# Mutating a minibinder against a phosphoribosyltransferase domain-containing protein

The target is a phosphoribosyltransferase domain-containing protein from Actinomycetes.

Target sequence: MTPRWERKRLLRLDWPAFGDAAEELARQVMDSGFQPNVIMGIARGGLPLATVLGHLLSGRVGAIGVTRNSSDDRYAERDEVEISWLVPESLEGARVLLVDDIAGDGGTLRGVRERAGRAGATEVRAAVIVVNDGCTERPDYSVFSADDWVVFPWERPPVDHHGVVEPLLLGQGHG

Starting minibinder: MTLREILEDREDPFEALVVLLAFEIVKEYASGDPEEDRERIVRIIRDVTGLSEEQARRAADILMQ

In silico complex, binder last:
């Protein structure tokens, strides 16, 4: 069986393309009529996007830290995502846009949506730049759909990558 | 140990960016109690970087100067 990364192309999102993607997400949010007053970045990768979207949508920027629980605790024995920290800790009455760089299987989004509701949010929606094709807990807004390895502007490519590196750009369909 | 020494050893400049962004977020939601805010920053630094509590407290103190 050939390793998946060995046969997949690597998609590079550079800083200009990241900016274009952030503007596209802001446009989708505004077009939907959703008016978030708190933009919550899912650490770590969601914080740059949250900062930009906070500016573009005139929302206050918050952040949320998550970990995937590796314990055999019965409460955490499946795909549970644990919330490590939340700023602000209360979202009472807030209209929250949760943001992340990528949504894989959707487990993080599911956990964070539930936590935001428990913190008092009256409406919660999610935006990501990249959603994987198999994501079951899908974001409300996304720019690209891809299963390829995406390297975001702040990341370095994997050192053992042997395939083609392609730019990830708006207006060039992706899947 | 200086902040630069703490963060340089991580060999991941993104960790430093995340710490700085999170610090600015905590300041925006300042509680009015500097010790409460300091503890929030310490928790975030530990989570993002994996630093020991002592190192994270030193980093937080430097940021809050």
């Amino acid at each position: 069986m050939t390793p998946r990364w060995e046969r997949k192309r690597l998609l590079r999102l550079d800083w200009p393309a990241f900016g274009d993607a952030a503007e596209e997400l802001a446009r989708q949010v505004m077009d939907s009529g959703f008016q978030p007053n708190v933009i919550m970045g899912i650490a770590r990768g969601g914080l740059p996007l949250a900062t930009v979207l906070g500016h573009l949508l005139s929302g206050r920027v918050g952040a949320i830290g998550v970990t995937r629980n590796s314990s055999d605790d019965r409460y955490a024995e499946r795909d549970e995502v644990e919330i490590s920290w939340l700023v602000p800790e209360s979202l009472e009455g807030a209209r929250v846009l949760l943001v992340d760089d990528i949504a894989g299987d959707g487990g993080t989004l599911r956990g964070v949506r539930e936590r935001a509701g428990r913190a008092g949010a009256t409406e919660v929606r999610a935006a990501v730049i990249v959603v994987n094709d198999g994501c079951t807990e899908r974001p409300d807004y996304s720019v690209f759909s891809a299963d390829d390895w995406v390297v975001f502007p702040w990341e370095r490519p994997p050192v053992d990558h042997h395939g083609v590196v392609e730019p990830l750009l708006l207006g060039q369909g992706h899947g | 140990m200086t902040l630069r020494e703490i963060l340089e050893d991580r060999e991941d400049p993104f960790e430093a960016l995340v710490v700085l962004l999170a610090f600015e977020i905590v300041k925006e939601y300042a509680s009015g109690d500097p010790e409460e805010d300091r503890e929030r920053i310490v928790r975030i630094i530990r989570d993002v970087t994996g630093l020991s509590e002592e190192q994270a407290r030193r980093a937080a103190d430097i940021l809050m100067q």

Every structure and binding effect described here is predicted by computation, not measured.

## Round 1: E15D and Y29F

With E15D and Y29F together, predicted affinity rises, and both mutations are kept. The shorter D15, in the binder's second helix, preserves the salt bridge to the target's R44. In the loop after that helix, F29 still rests against the target's R60, V87 and P88, but leaves V61.

Elsewhere, the binder's E11 gains a backbone hydrogen bond to the target's R156, L21 reaches the target's T51, and V18 loses the target's R44 and L47. Neither mutation can be credited alone.

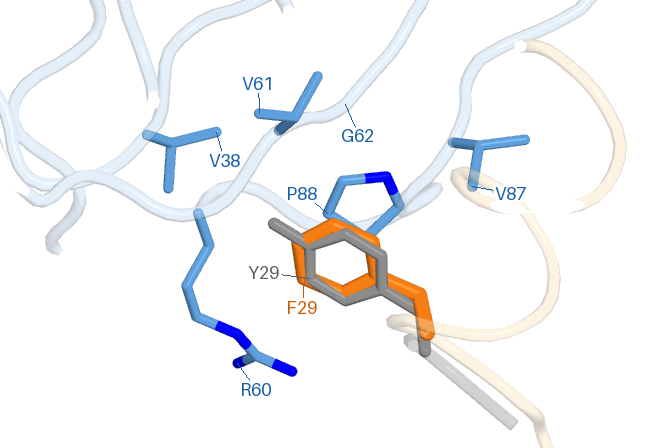
Y29F near the target's R60, V61, V87 and P88, with the old side chain gray, the new one orange and target residues blue. The close-ups each come from a single predicted structure, whose polar contacts are dashed; the text follows the consensus of the predictions, so the two can differ.

## Round 2: F14E and F29R

F14E and F29R make the modelled interaction far weaker. The binder's F14 had nestled against the target's R44, G45, P48 and W154, and F29 against R60, V87 and P88. With both rings replaced by charged groups, no reliable bound arrangement emerges, perhaps because too much nonpolar contact is gone.

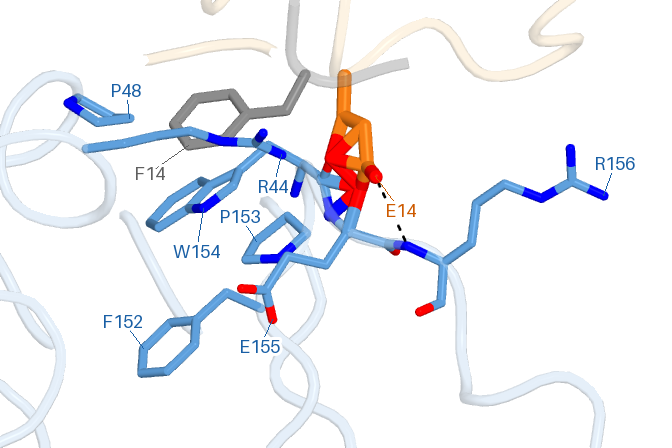
F14E beside the target's R44, P48 and W154.

## Round 3: F29Y and I44L

Combining F29Y with I44L underperforms in silico. The binder's Y29 regains the target's V61 and hydrogen-bonds to its backbone, while L44, in the third helix, lies against the target's W85 as isoleucine did. The added contacts don't explain the decline.

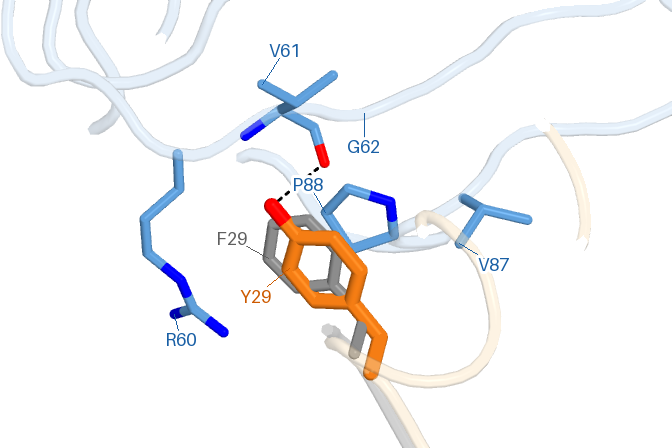
F29Y among the target's R60, V61, V87 and P88.

## Round 4: E11R and E28R

Predicted affinity falls sharply with E11R and E28R. The binder's loop residue 11 loses its backbone hydrogen bond to the target's R156 and now only grazes it. Residue 28 keeps a backbone hydrogen bond to the target's R60, but loses its salt bridge and packing there. Both mutations put positive charge near a target arginine, so repulsion is a plausible cause.

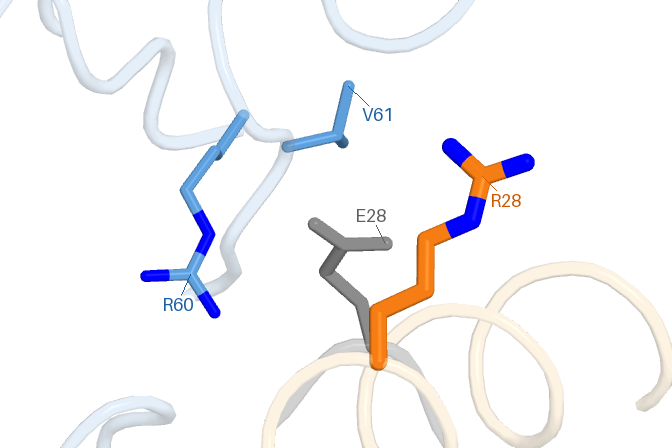
E28R next to the target's R60 and V61.

## Round 5: F29R

F29R alone is predicted to destabilize the complex severely. Where phenylalanine covered the target's R60, V87 and P88, arginine leaves the binder without a dependable placement. A positive charge probably suits neither the nonpolar valine and proline nor the neighboring arginine. This mutation could by itself account for round 2.

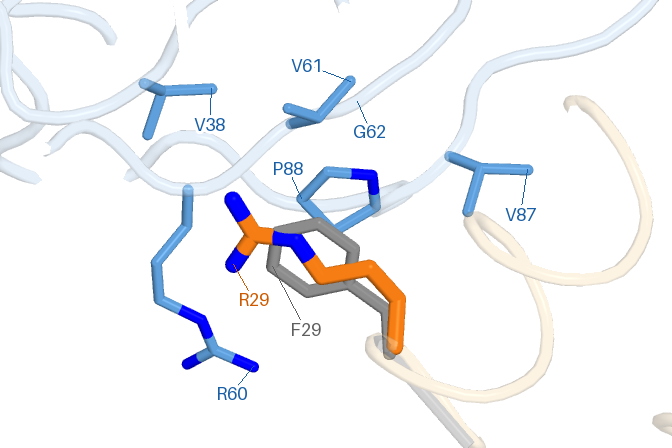
F29R with the target's R60, V87 and P88.

## Round 6: L21F and E28Q

The modelled interaction gets weaker with L21F and E28Q. The binder's F21 keeps the target's L47 and P48 but loses T51. Neutral Q28 retains the backbone hydrogen bond to the target's R60 and gives up the salt bridge, instead touching V61 and hydrogen-bonding to its backbone.

The binder's F29 and R43 pick up the target's V38 and W85, respectively, while F14 loses the target's G45. As in round 4, a decline accompanies the loss of the acid at 28, though a second mutation again clouds the cause.

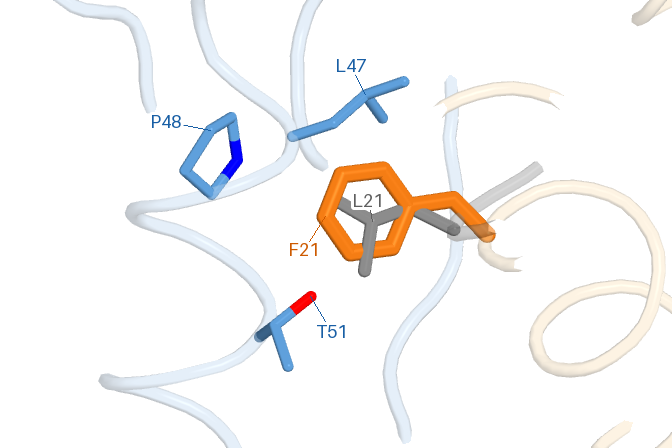
L21F facing the target's L47, P48 and T51.

## Round 7: F14Y and I44F

The F14Y and I44F design underperforms badly in silico. The binder's F14 had fitted against the target's R44, G45, P48 and W154, and I44 against W85, but now the binder cannot be placed with confidence. Either the added hydroxyl or the bulkier ring at 44 might crowd its site.

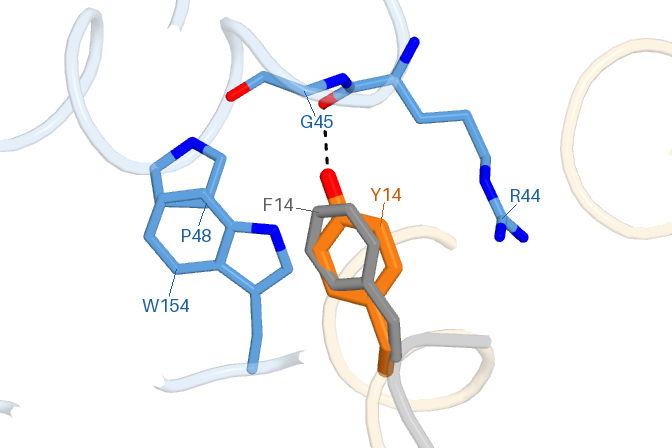
F14Y amid the target's R44, G45, P48 and W154.

## Round 8: F14Q

F14Q brings a large fall in predicted affinity. Glutamine keeps only the target's W154, losing R44, G45 and P48, although the binder's V18 regains the target's R44. A flexible, polar side chain probably cannot replace the broad, nonpolar face of phenylalanine.

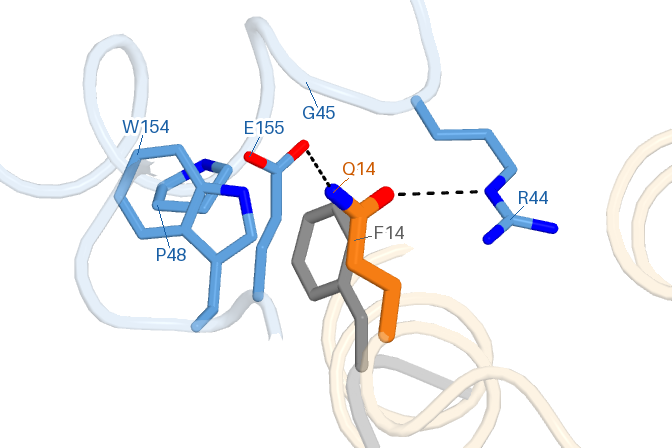
F14Q near the target's R44, G45, P48 and W154.

## Round 9: A16G and F23A

A16G and F23A are predicted to stabilize the complex, and both join the best design so far. These second-helix positions make no lasting target contact before or after. The binder's V18 gains the target's R44, while R43 loses a hydrogen bond to the backbone of the target's S84. Smaller side chains may let the helices settle differently, but the contacts give no clear explanation.

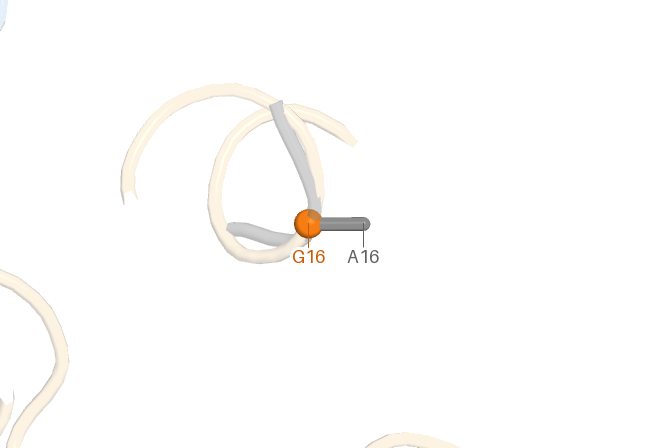
A16G, with no target residue close enough to draw.

## Round 10: E11Y

With E11Y, predicted affinity falls. Tyrosine makes no steady target contact, so the backbone hydrogen bond to the target's R156 disappears, as does the binder's P13 contact with that residue. Since arginine at 11 also lost this bond, glutamate may help hold the loop near the positive R156.

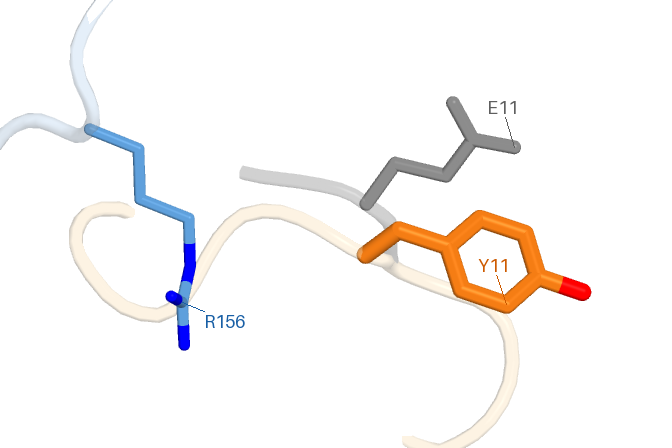
E11Y and the target's R156.

## Round 11: I25V and D47E

I25V and D47E weaken the modelled interaction. In the second helix, the binder's V25 touches the same target residues as isoleucine: V61, G62, A63 and V87. In the third, E47 keeps the hydrogen bond to the target's W85 and adds one to S84, but no longer packs against W85. A looser fit at either site could be responsible.

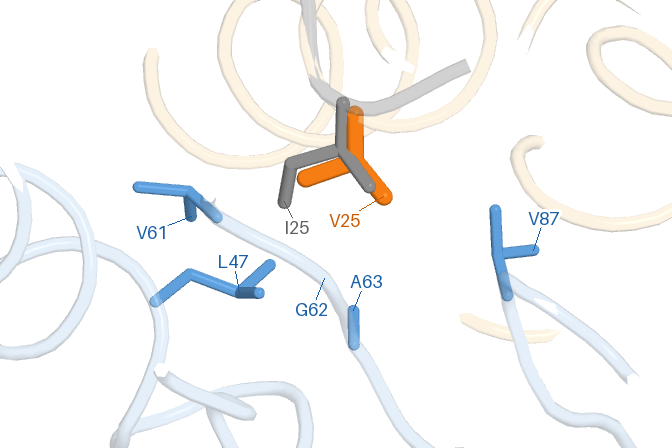
I25V against the target's V61, G62, A63 and V87.

## Round 12: V18I and D47Q

Together, V18I and D47Q are predicted to destabilize the complex greatly. The binder's I18 adds the target's L47 to its R44 contact, Q47 maintains both packing and hydrogen bonding with the target's W85, and F29 gains the target's G62. These contacts don't account for the drop, though extra bulk at 18 or lost charge at 47 might matter.

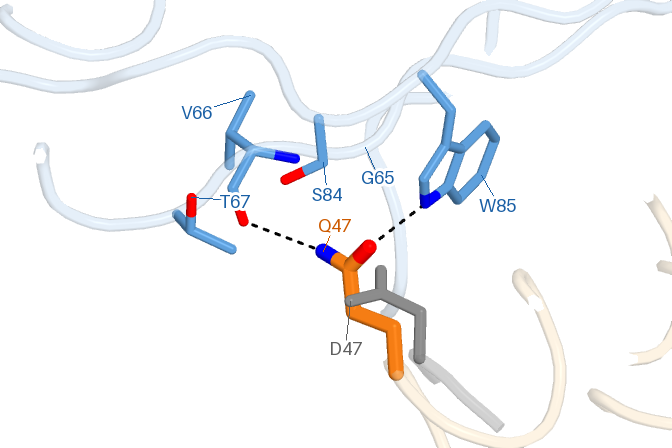
D47Q beside the target's S84 and W85.

## Round 13: V19M

V19M outperforms the best design so far in silico and is carried forward. Neither side chain at this second-helix position has a steady contact with the target. Methionine generally suits a helix better than valine does, so the benefit may arise within the binder.

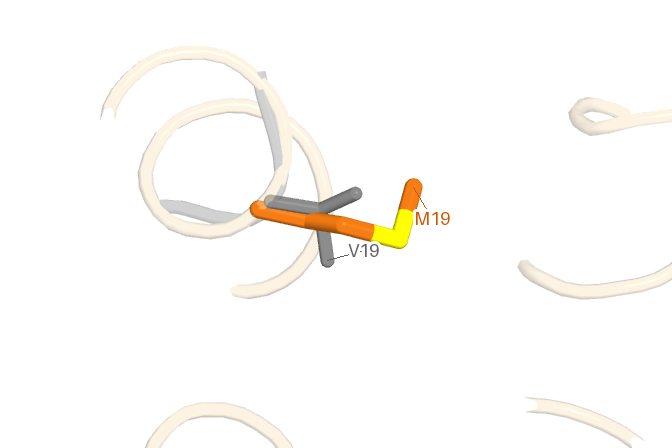
V19M, with no target residue within drawing range.

## Round 14: R57E

R57E leaves predicted affinity about the same and is not adopted. The position lies in the binder's fourth helix and makes no lasting target contact with either charge, which probably explains the tolerance.

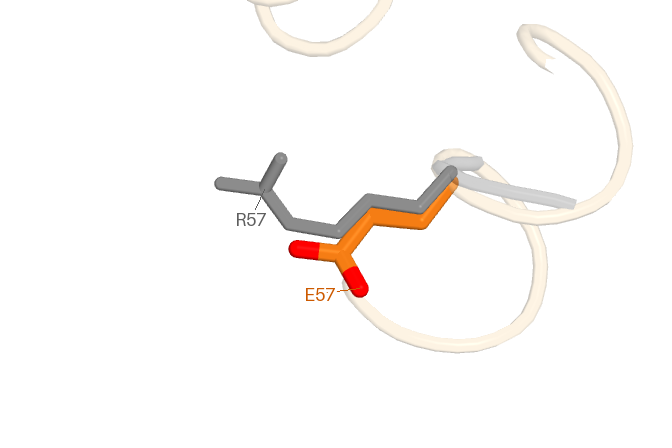
R57E, with no target residue near enough to show.

## Round 15: D15Q

The modelled interaction gets much weaker with D15Q. Aspartate formed a salt bridge with the target's R44, whereas glutamine hardly reaches it, and the binder's V18 also loses contact with the target's L47. Glutamate made the same bridge in the starting design, so negative charge appears to be the key property.

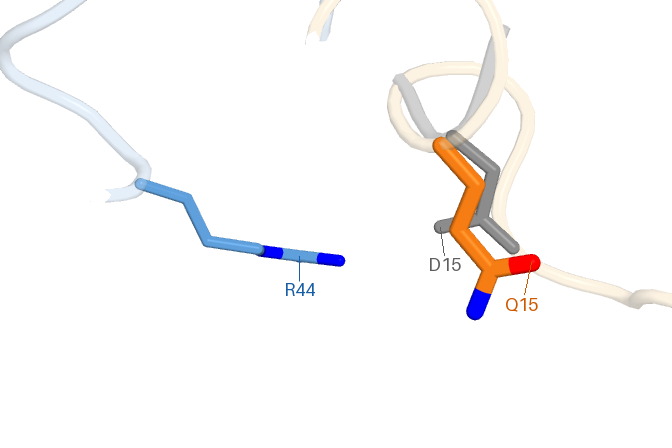
D15Q opposite the target's R44.

## Round 16: I25F

I25F sends predicted affinity steeply down. The ring keeps the target's V61, G62 and A63 and reaches L47, but loses V87, which the binder's V26 now touches. Isoleucine's branched shape probably fits this strand surface better than a large, flat ring does.

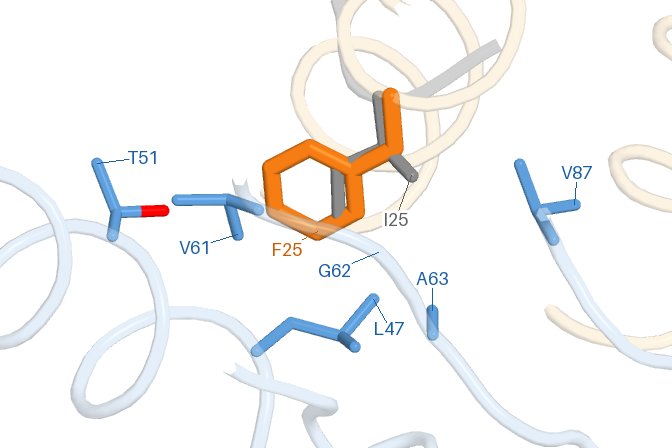
I25F among the target's L47, V61, G62, A63 and V87.

## Round 17: L17V and R40Q

L17V paired with R40Q underperforms in silico. The binder's L17, in the second helix, only brushed the target's W15 and P48, and valine has no steady contact. In the third helix, Q40 skims the target's L86 and V87 as arginine did, and now E89 too. Such faint contacts explain little, so effects on the binder's own fold may contribute.

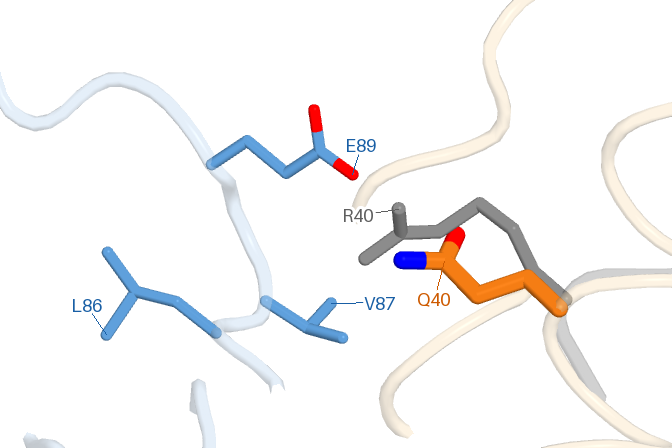
R40Q near the target's L86, V87 and E89.

## Round 18: I41L

I41L is predicted to stabilize the complex and is kept. This third-helix position has no sustained target contact before or after. Leucine may favor the helix or improve the binder's internal packing, indirectly supporting its neighbors at the interface.

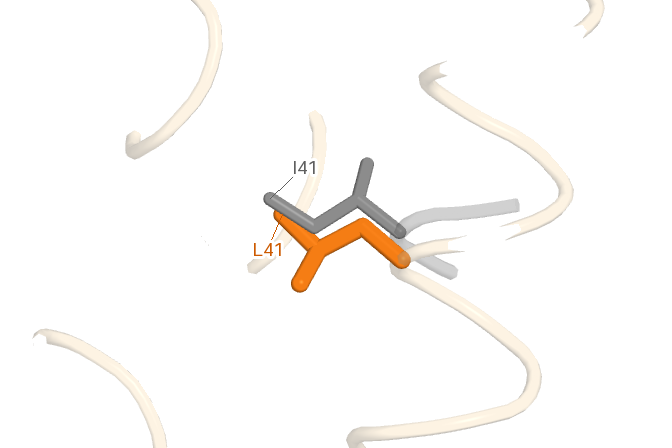
I41L, with no target residue close enough to appear.

## The final design

The best design overall carries E15D, A16G, V19M, F23A, Y29F and I41L. It far outperforms the starting design in silico, and its interface is predicted with confidence.

Final sequence: MTLREILEDREDPFDGLVMLLAAEIVKEFASGDPEEDRERLVRIIRDVTGLSEEQARRAADILMQ

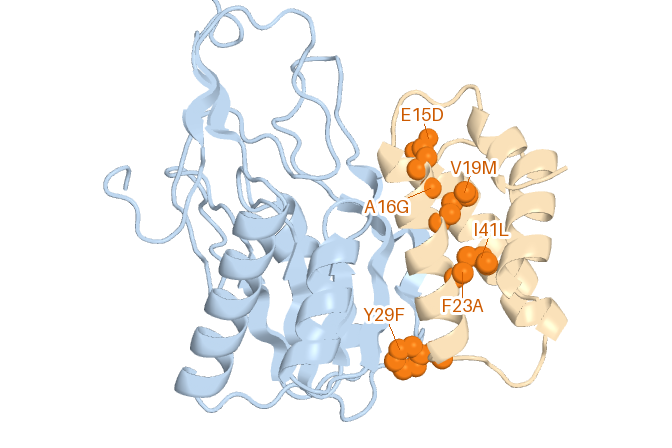
The final complex, with the target pale blue, the binder pale orange and side chains that differ from the start as orange spheres.

## What this target wants from a binder

The predictions favor closely fitting nonpolar side chains. Single mutations give the clearest support for the binder's F14 against the target's R44, G45, P48 and W154, for I25 against V61, G62, A63 and V87, and for F29 against R60, V87 and P88. Avoid glutamine at 14, phenylalanine at 25 and arginine at 29.

They also favor acids near the target's arginines. The binder's D15 forms a salt bridge with the target's R44, as does D12 in the final model. E28 pairs with the target's R60, and E11 makes a backbone hydrogen bond with the target's R156. Every design that removed the acid at 11, 15 or 28 fared worse in silico, although 28 was never changed alone.

The binder's V18 and L21 cover the target's L47, while I44 and D47 meet the target's W85. They changed only in paired mutations, so the case for keeping them is less certain, but extra contacts in those designs did not raise predicted affinity.

Finally, four of the six retained mutations have no steady target contact. The predictions favor preserving the main anchors while adjusting the helices that carry them.